User: What surface does this minibinder cover on its target, a globin domain-containing protein from Pseudomonadota?
Target: MNAVSHLIEDSFERAASRCADLTPLVYQRLFDRHPETQAMFRSKGGDLVKGSMLALTIEAILDFAGERRGHFRLIACELASHDAYGTPRELFIAFFAVIRDTLRDLAGDDWTPEIARAWETLLAEIDAFAATPT
Starting binder: PLDPRYRRMVREVVARYQAAGSTITEAELLARVYEVFPTDEEIHEFARDNGDLNLMIVLLDLAR

Predicted complex (target, then binder):
Amino acid sequence: MNAVSHLIEDSFERAASRCADLTPLVYQRLFDRHPETQAMFRSKGGDLVKGSMLALTIEAILDFAGERRGHFRLIACELASHDAYGTPRELFIAFFAVIRDTLRDLAGDDWTPEIARAWETLLAEIDAFAATPT
Amino acid sequence: PLDPRYRRMVREVVARYQAAGSTITEAELLARVYEVFPTDEEIHEFARDNGDLNLMIVLLDLAR
């Protein structure tokens, strides 16, 4: 496990020690920043979709930061397909930043410079990966 | 009975995870699906209300 992967895992663990369920916090922040996304989840069953989408996104983050076993591509392909509901690719990428900022706020003083840089590196790499055809 | 469209979606999710190294089987994923949606009609209603893409998201999560 590389240093970036370890720091990303630490950031999730520190948030988990302060919050049993990230889902309401993440989606409140998403809806505050991108109010247009709220309609995507208003149907019956929308709460299940929110939970599943967050769980998949976290799995993708950990895979991309770690061993890159193909889970990021598998998950990102289906999340990006939500363009059929009017969700642009850039909103999909913005979701990772919403997660980072939610973890940062929960960690408070535990959000070390090392964790902050690991997330900065990760998001830059994801953005570069999404821009490159493969 | 479960609409064949959704059974095909289950098989597709299993195939994608197996290609990534998972040991999950179709029977195992279906069992997890029925823990969330106890009847075929509940699966069909969810798909009508949320669309196939959102059902795919839930299936991908259940197969992890």
């Amino acid at each position: 496990m590389n240093a970036v992967s370890h720091l990303i895992e630490d950031s999730f663990e520190r948030a988990a020690s302060r919050c049993a369920d990230l889902t309401p916090l993440v989606y409140q922040r998403l809806f505050d920043r991108h109010p247009e996304t709220q309609a995507m989840f208003r149907s019956k069953g929308g709460d299940l979709v929110k939970g599943s989408m967050l769980a998949l996104t976290i799995e993708a983050i950990l895979d991309f930061a770690g061993e890159r076993r193909g889970h990021f591509r598998l998950i990102a392909c289906e999340l990006a397909s939500h363009d059929a509901y009017g969700t642009p690719r850039e909103l999909f990428i913005a979701f990772f930043a919403v997660i980072r900022d939610t973890l940062r706020d929960l960690a408070g003083d535990d959000w070390t410079p090392e964790i902050a840089r690991a997330w900065e590196t990760l998001l830059a790499e994801i953005d570069a990966f999404a821009a490159t055809p493969t | 009975p479960l609409d064949p469209r959704y059974r095909r979606m289950v098989r597709e999710v299993v195939a994608r995870y197996q290609a990534a190294g998972s040991t999950i089987t179709e029977a195992e994923l279906l069992a997890r699906v029925y823990e969330v949606f106890p009847t075929d009609e509940e699966i069909h209603e969810f798909a009508r209300d949320n669309g196939d893409l959102n059902l795919m998201i839930v299936l991908l999560d259940l197969a992890r």

Advisor: It covers a mostly helical surface, where the target's Leu48, Val49, Leu56 and Leu74 lie among polar residues such as Ser52, Glu59, Glu78 and His82. Every structure and binding outcome here is computed, not measured.

User: Taking the starting binder as the working design, does N54E improve or worsen binding?

Advisor: It is predicted to worsen it greatly. Asn54, in the binder's fourth helix, rests against the target's Val49 and hydrogen-bonds to His82. Glutamate keeps the Val49 contact but loses the bond, perhaps because it is too long, and brings charge beside a nonpolar residue.

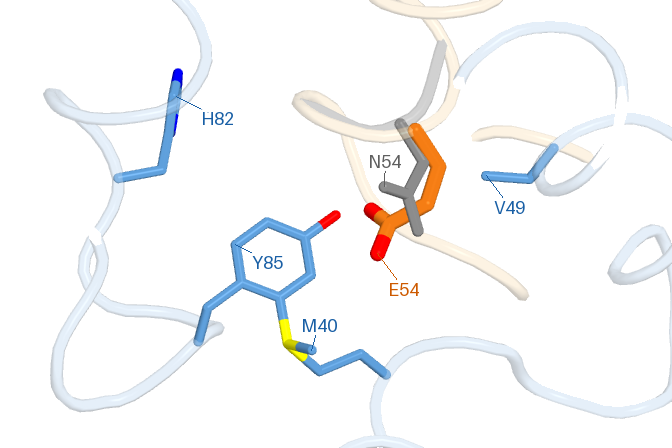
N54E near the target's Met40, Val49, His82 and Tyr85, with the old side chain gray, the new one orange and target residues blue. Dashes in these pictures mark polar contacts in a single prediction; the text goes by what most predictions agree on, which may be fewer bonds.

User: What is the net effect of A27D?

Advisor: No net effect is predicted. Position 27, in the binder's second helix, makes no consistent target contact as alanine or aspartate, which probably explains the tolerance.

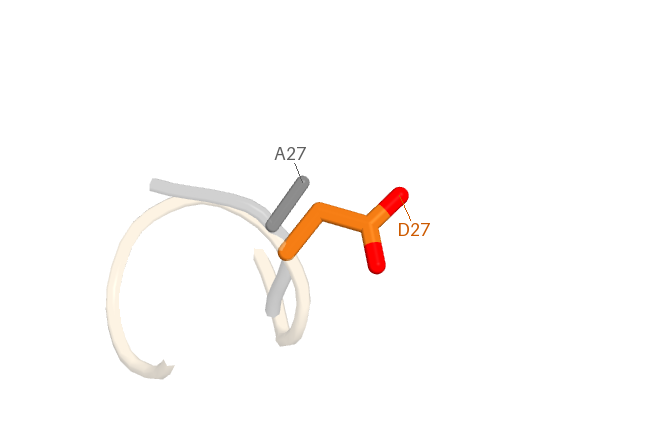
A27D, with no target residue close enough to draw.

User: Before I order V58N, does it hurt binding?

Advisor: Yes, predicted binding suffers badly. Val58, in the fourth helix, makes a hydrophobic contact with the target's Leu48. With asparagine, the complex cannot be modelled reliably. A leucine side chain offers an amide no hydrogen-bonding partner, so the position likely needs to stay nonpolar.

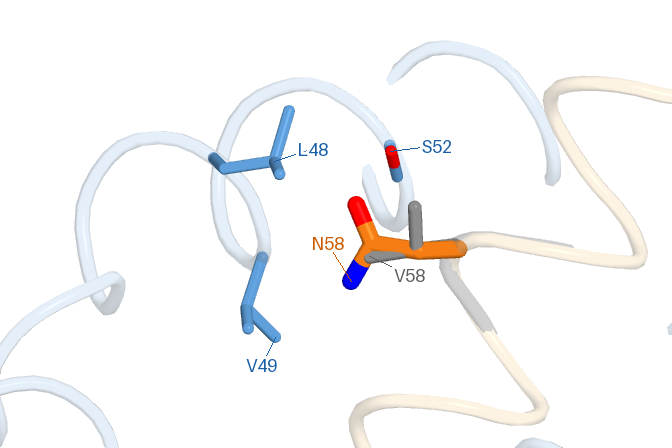
V58N, laid onto the earlier design's pose, near the target's Leu48, Val49 and Ser52.

User: Suppose N54D were introduced. What would happen?

Advisor: Binding is expected to weaken, though less than with glutamate. Aspartate retains asparagine's Val49 contact and His82 hydrogen bond, while the binder's Asn50 loses its bond to the target's Lys44 backbone and Ile57 loses touch with Leu56. Since both acids fare poorly, position 54 seems to prefer a neutral amide.

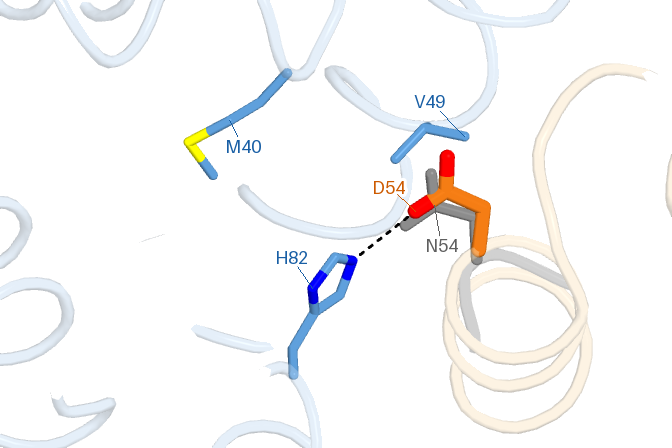
N54D near the target's Met40, Val49 and His82.

User: Could F37I weaken the interaction?

Advisor: Unlikely; the prediction stays similar. Phe37, in a binder loop, leans on the target's Leu48, and isoleucine does too, suggesting that an aromatic ring is unnecessary. Nearby contacts shift, including new ones to the target's Met40, without a net benefit, so Phe37 stays.

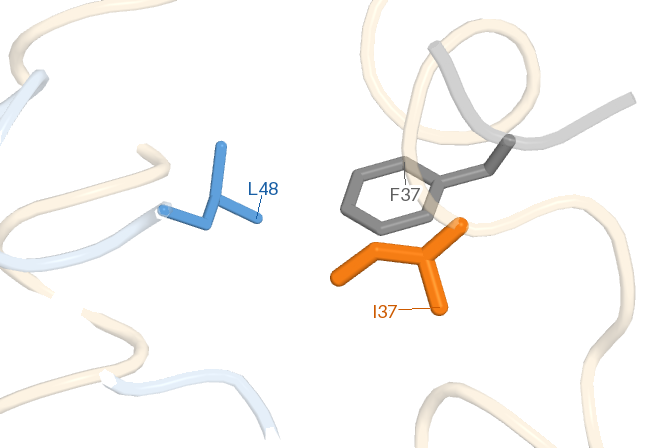
F37I beside the target's Leu48.

User: Does the F46Q variant bind less well than the working design?

Advisor: Yes, far less well in the prediction. Phe46, in the third helix, lies across the target's Gly45, Leu48 and Val49. Glutamine yields no dependable placement of the binder. A flexible, polar side chain is presumably a poor cover for this nonpolar patch.

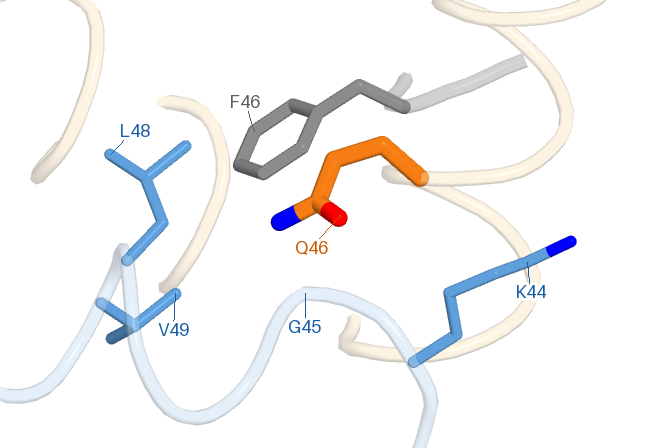
F46Q near the target's Lys44, Gly45, Leu48 and Val49.

User: Can you tell me whether I57R improves or worsens binding?

Advisor: It worsens predicted binding sharply. Ile57, in the fourth helix, nestles among the target's Ser52, Met53, Leu56, Glu78 and His82. Arginine leaves the binding mode uncertain. Although Glu78 offers an opposite charge, this enclosed spot probably cannot house such a long, charged side chain.

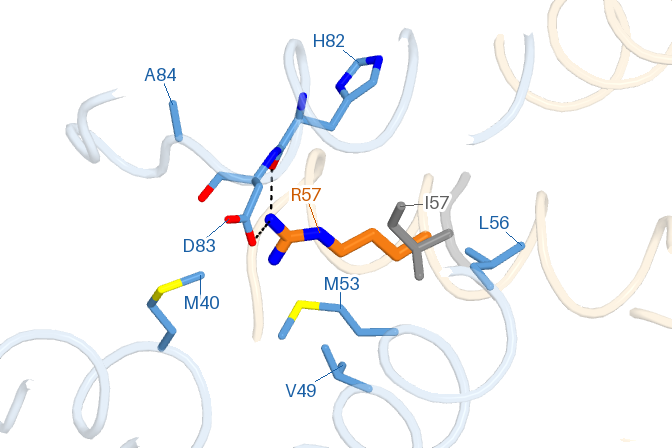
I57R among target residues including Met53, Leu56, His82 and Asp83.

User: And the net effect of I57A?

Advisor: A predicted net loss, milder than with arginine. Alanine only grazes the target's Ser52, Met53 and Leu56, and gives up Glu78 and His82. The binder's Asn54 gains a hydrogen bond to the target's Met40 backbone, but that apparently cannot repay an underfilled pocket.

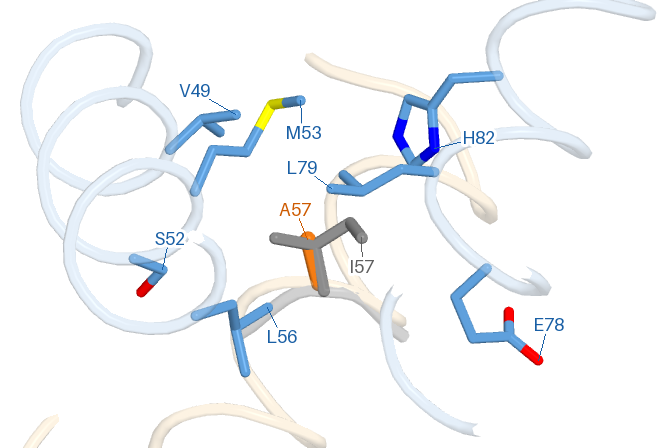
I57A among target residues including Ser52, Met53, Leu56, Glu78 and His82.

User: Would D49E hurt binding?

Advisor: No, it is modelled as essentially neutral. Asp49, in the third helix, just brushes the target's Ser43 and Lys44. The longer glutamate settles against Lys44 without forming a salt bridge, and this peripheral contact seems to add little. Asp49 stays.

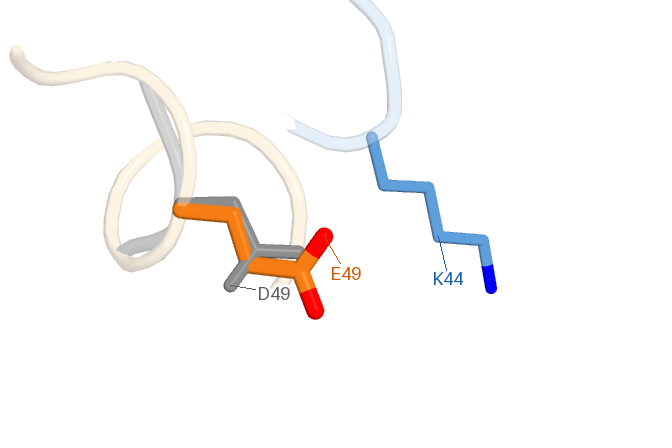
D49E beside the target's Lys44.

User: What would happen with L53D?

Advisor: Predicted binding improves. Leu53, in the fourth helix, has only glancing contact with the target's Ser81, His82 and Ala84. Aspartate sits against His82, a plausible partner for an acid, but also approaches the like-charged Glu78, so the contacts do not fully explain the gain. L53D joins the working design.

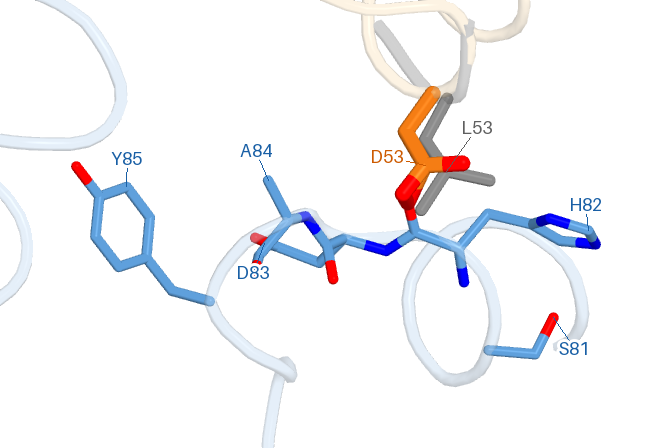
L53D near the target's Ser81, His82, Asp83, Ala84 and Tyr85.

User: Could E45K weaken the interaction?

Advisor: Unlikely; computed binding is about the same. Glu45, in the third helix, forms a salt bridge with the target's Lys44 in the starting binder but scarcely reaches it in the working design. Lysine makes no lasting target contact, and neighboring contacts rearrange. Tolerance of a charge reversal suggests that this pairing matters little. Glu45 stays.

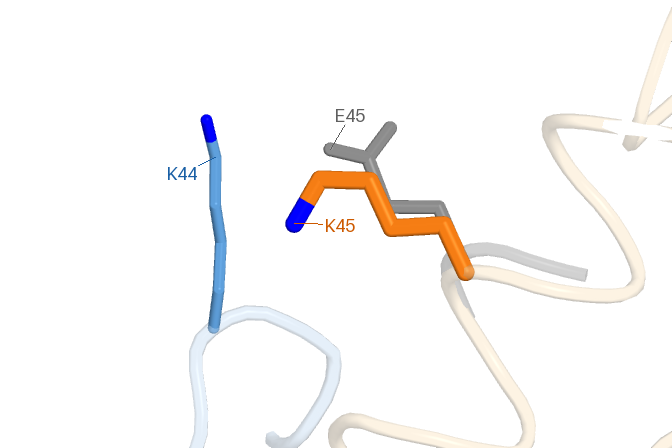
E45K beside the target's Lys44.

User: Does the Y17L variant bind less well?

Advisor: Yes, less well according to the prediction. Tyr17, in the first helix, rests on the target's Leu74, which leucine hardly reaches. Being hydrophobic is apparently not enough without the ring's reach.

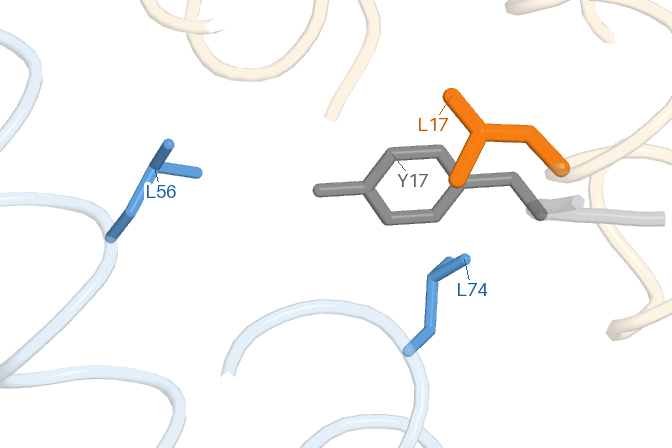
Y17L near the target's Leu56 and Leu74.

User: Does F46L improve or worsen binding?

Advisor: The predictions make it much worse. In the working design, Phe46 covers the target's Gly45 and Val49. Leucine keeps only Gly45, and the binder's Asn50 loses its hydrogen bond to the target's Ser43. Together with the glutamine round, this suggests that a broad, flat ring matters beside the glycine.

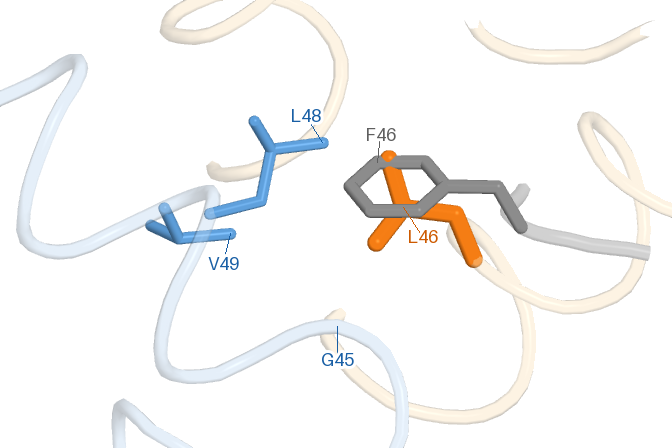
F46L near the target's Gly45, Leu48 and Val49.

User: What is the net effect of R64Y?

Advisor: A large predicted loss. Arg64, the binder's C-terminal residue, lies along the target's Leu56 and forms a salt bridge with Glu59. Tyrosine hydrogen-bonds to Glu59 and touches His71, but gives up Leu56 and the charge pairing, which those contacts seemingly cannot replace.

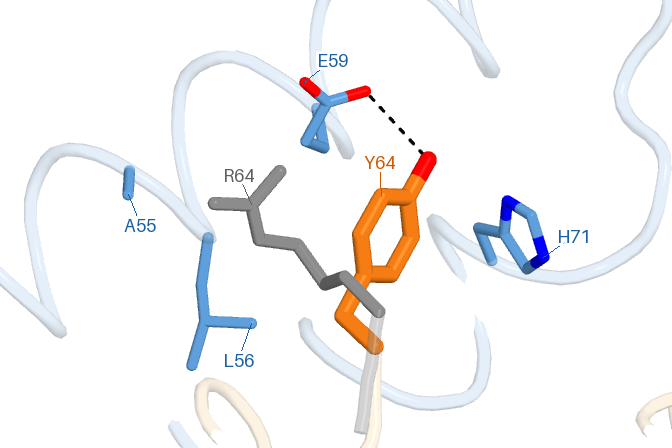
R64Y near the target's Ala55, Leu56, Glu59 and His71.

User: Before I order L60W, does it hurt binding?

Advisor: Yes, modelled binding suffers. Leu60, in the fourth helix, touches the target's Leu56 and Glu78. Tryptophan keeps both and adds Leu74, while the binder's Ile57 trades Leu56 for Val49. The bulky ring may disturb the helix's seating, though the contacts alone do not establish that.

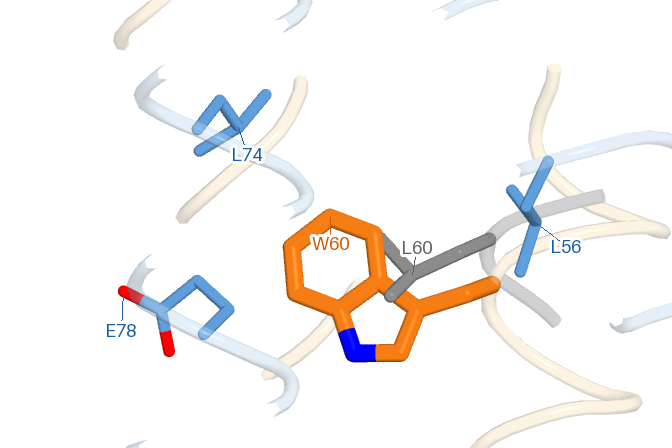
L60W near the target's Leu56, Leu74 and Glu78.

User: Suppose A20L were introduced. What then?

Advisor: Binding is expected to improve. Ala20, in the first helix, only skims the target's Arg69, His71 and Leu74. Leucine fits against Gly70, His71 and Leu74, probably filling space that alanine leaves open. This replacement is carried forward.

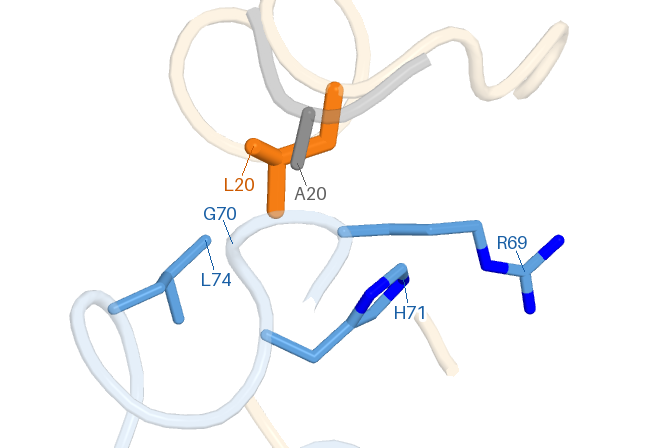
A20L near the target's Arg69, Gly70, His71 and Leu74.

User: Which design comes out best, and what does this target want from a binder?

Advisor: The best is A20L/L53D, predicted to bind far better than the starting binder, with a confidently modelled interface.
Final binder: PLDPRYRRMVREVVARYQALGSTITEAELLARVYEVFPTDEEIHEFARDNGDDNLMIVLLDLAR

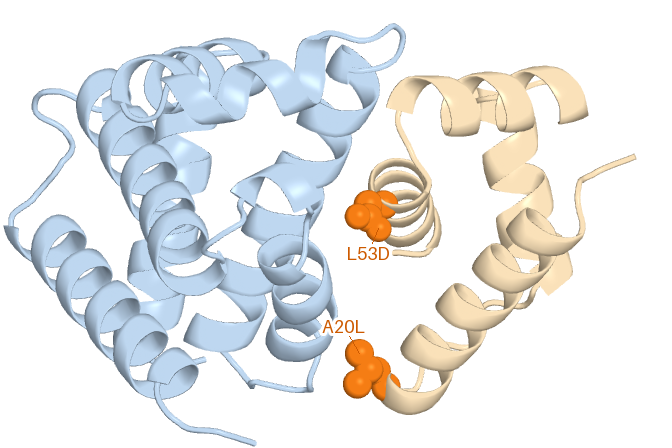
The whole final complex, with the target pale blue, the binder pale orange and the A20L/L53D side chains as orange spheres.

The predictions favor well-fitted nonpolar side chains at the center: the binder's Phe46 ring over the target's Gly45, Leu48 and Val49, Val58 against Leu48, Ile57 between Met53, Leu56 and His82, and Leu60 against Leu56. Toward the target's Leu74, they favor leucine at binder position 20. They also prefer tyrosine to leucine at 17, although Tyr17 is not among the final design's main contacts.

Around that center, they favor the binder's neutral Asn54 and acidic Asp53 near the target's His82, and positively charged Arg64 facing Glu59. The binder's Arg16 also pairs with the target's Glu78, Asn50 with Ser43, and Asp61 with Ser52, but no round tests those positions. Binder positions 27, 37, 45 and 49 tolerate the replacements tried.

The predictions argue against polar or charged side chains at 46, 57 and 58, smaller ones at 17, 46 and 57, acids at 54, tryptophan at 60, and giving up the arginine at 64.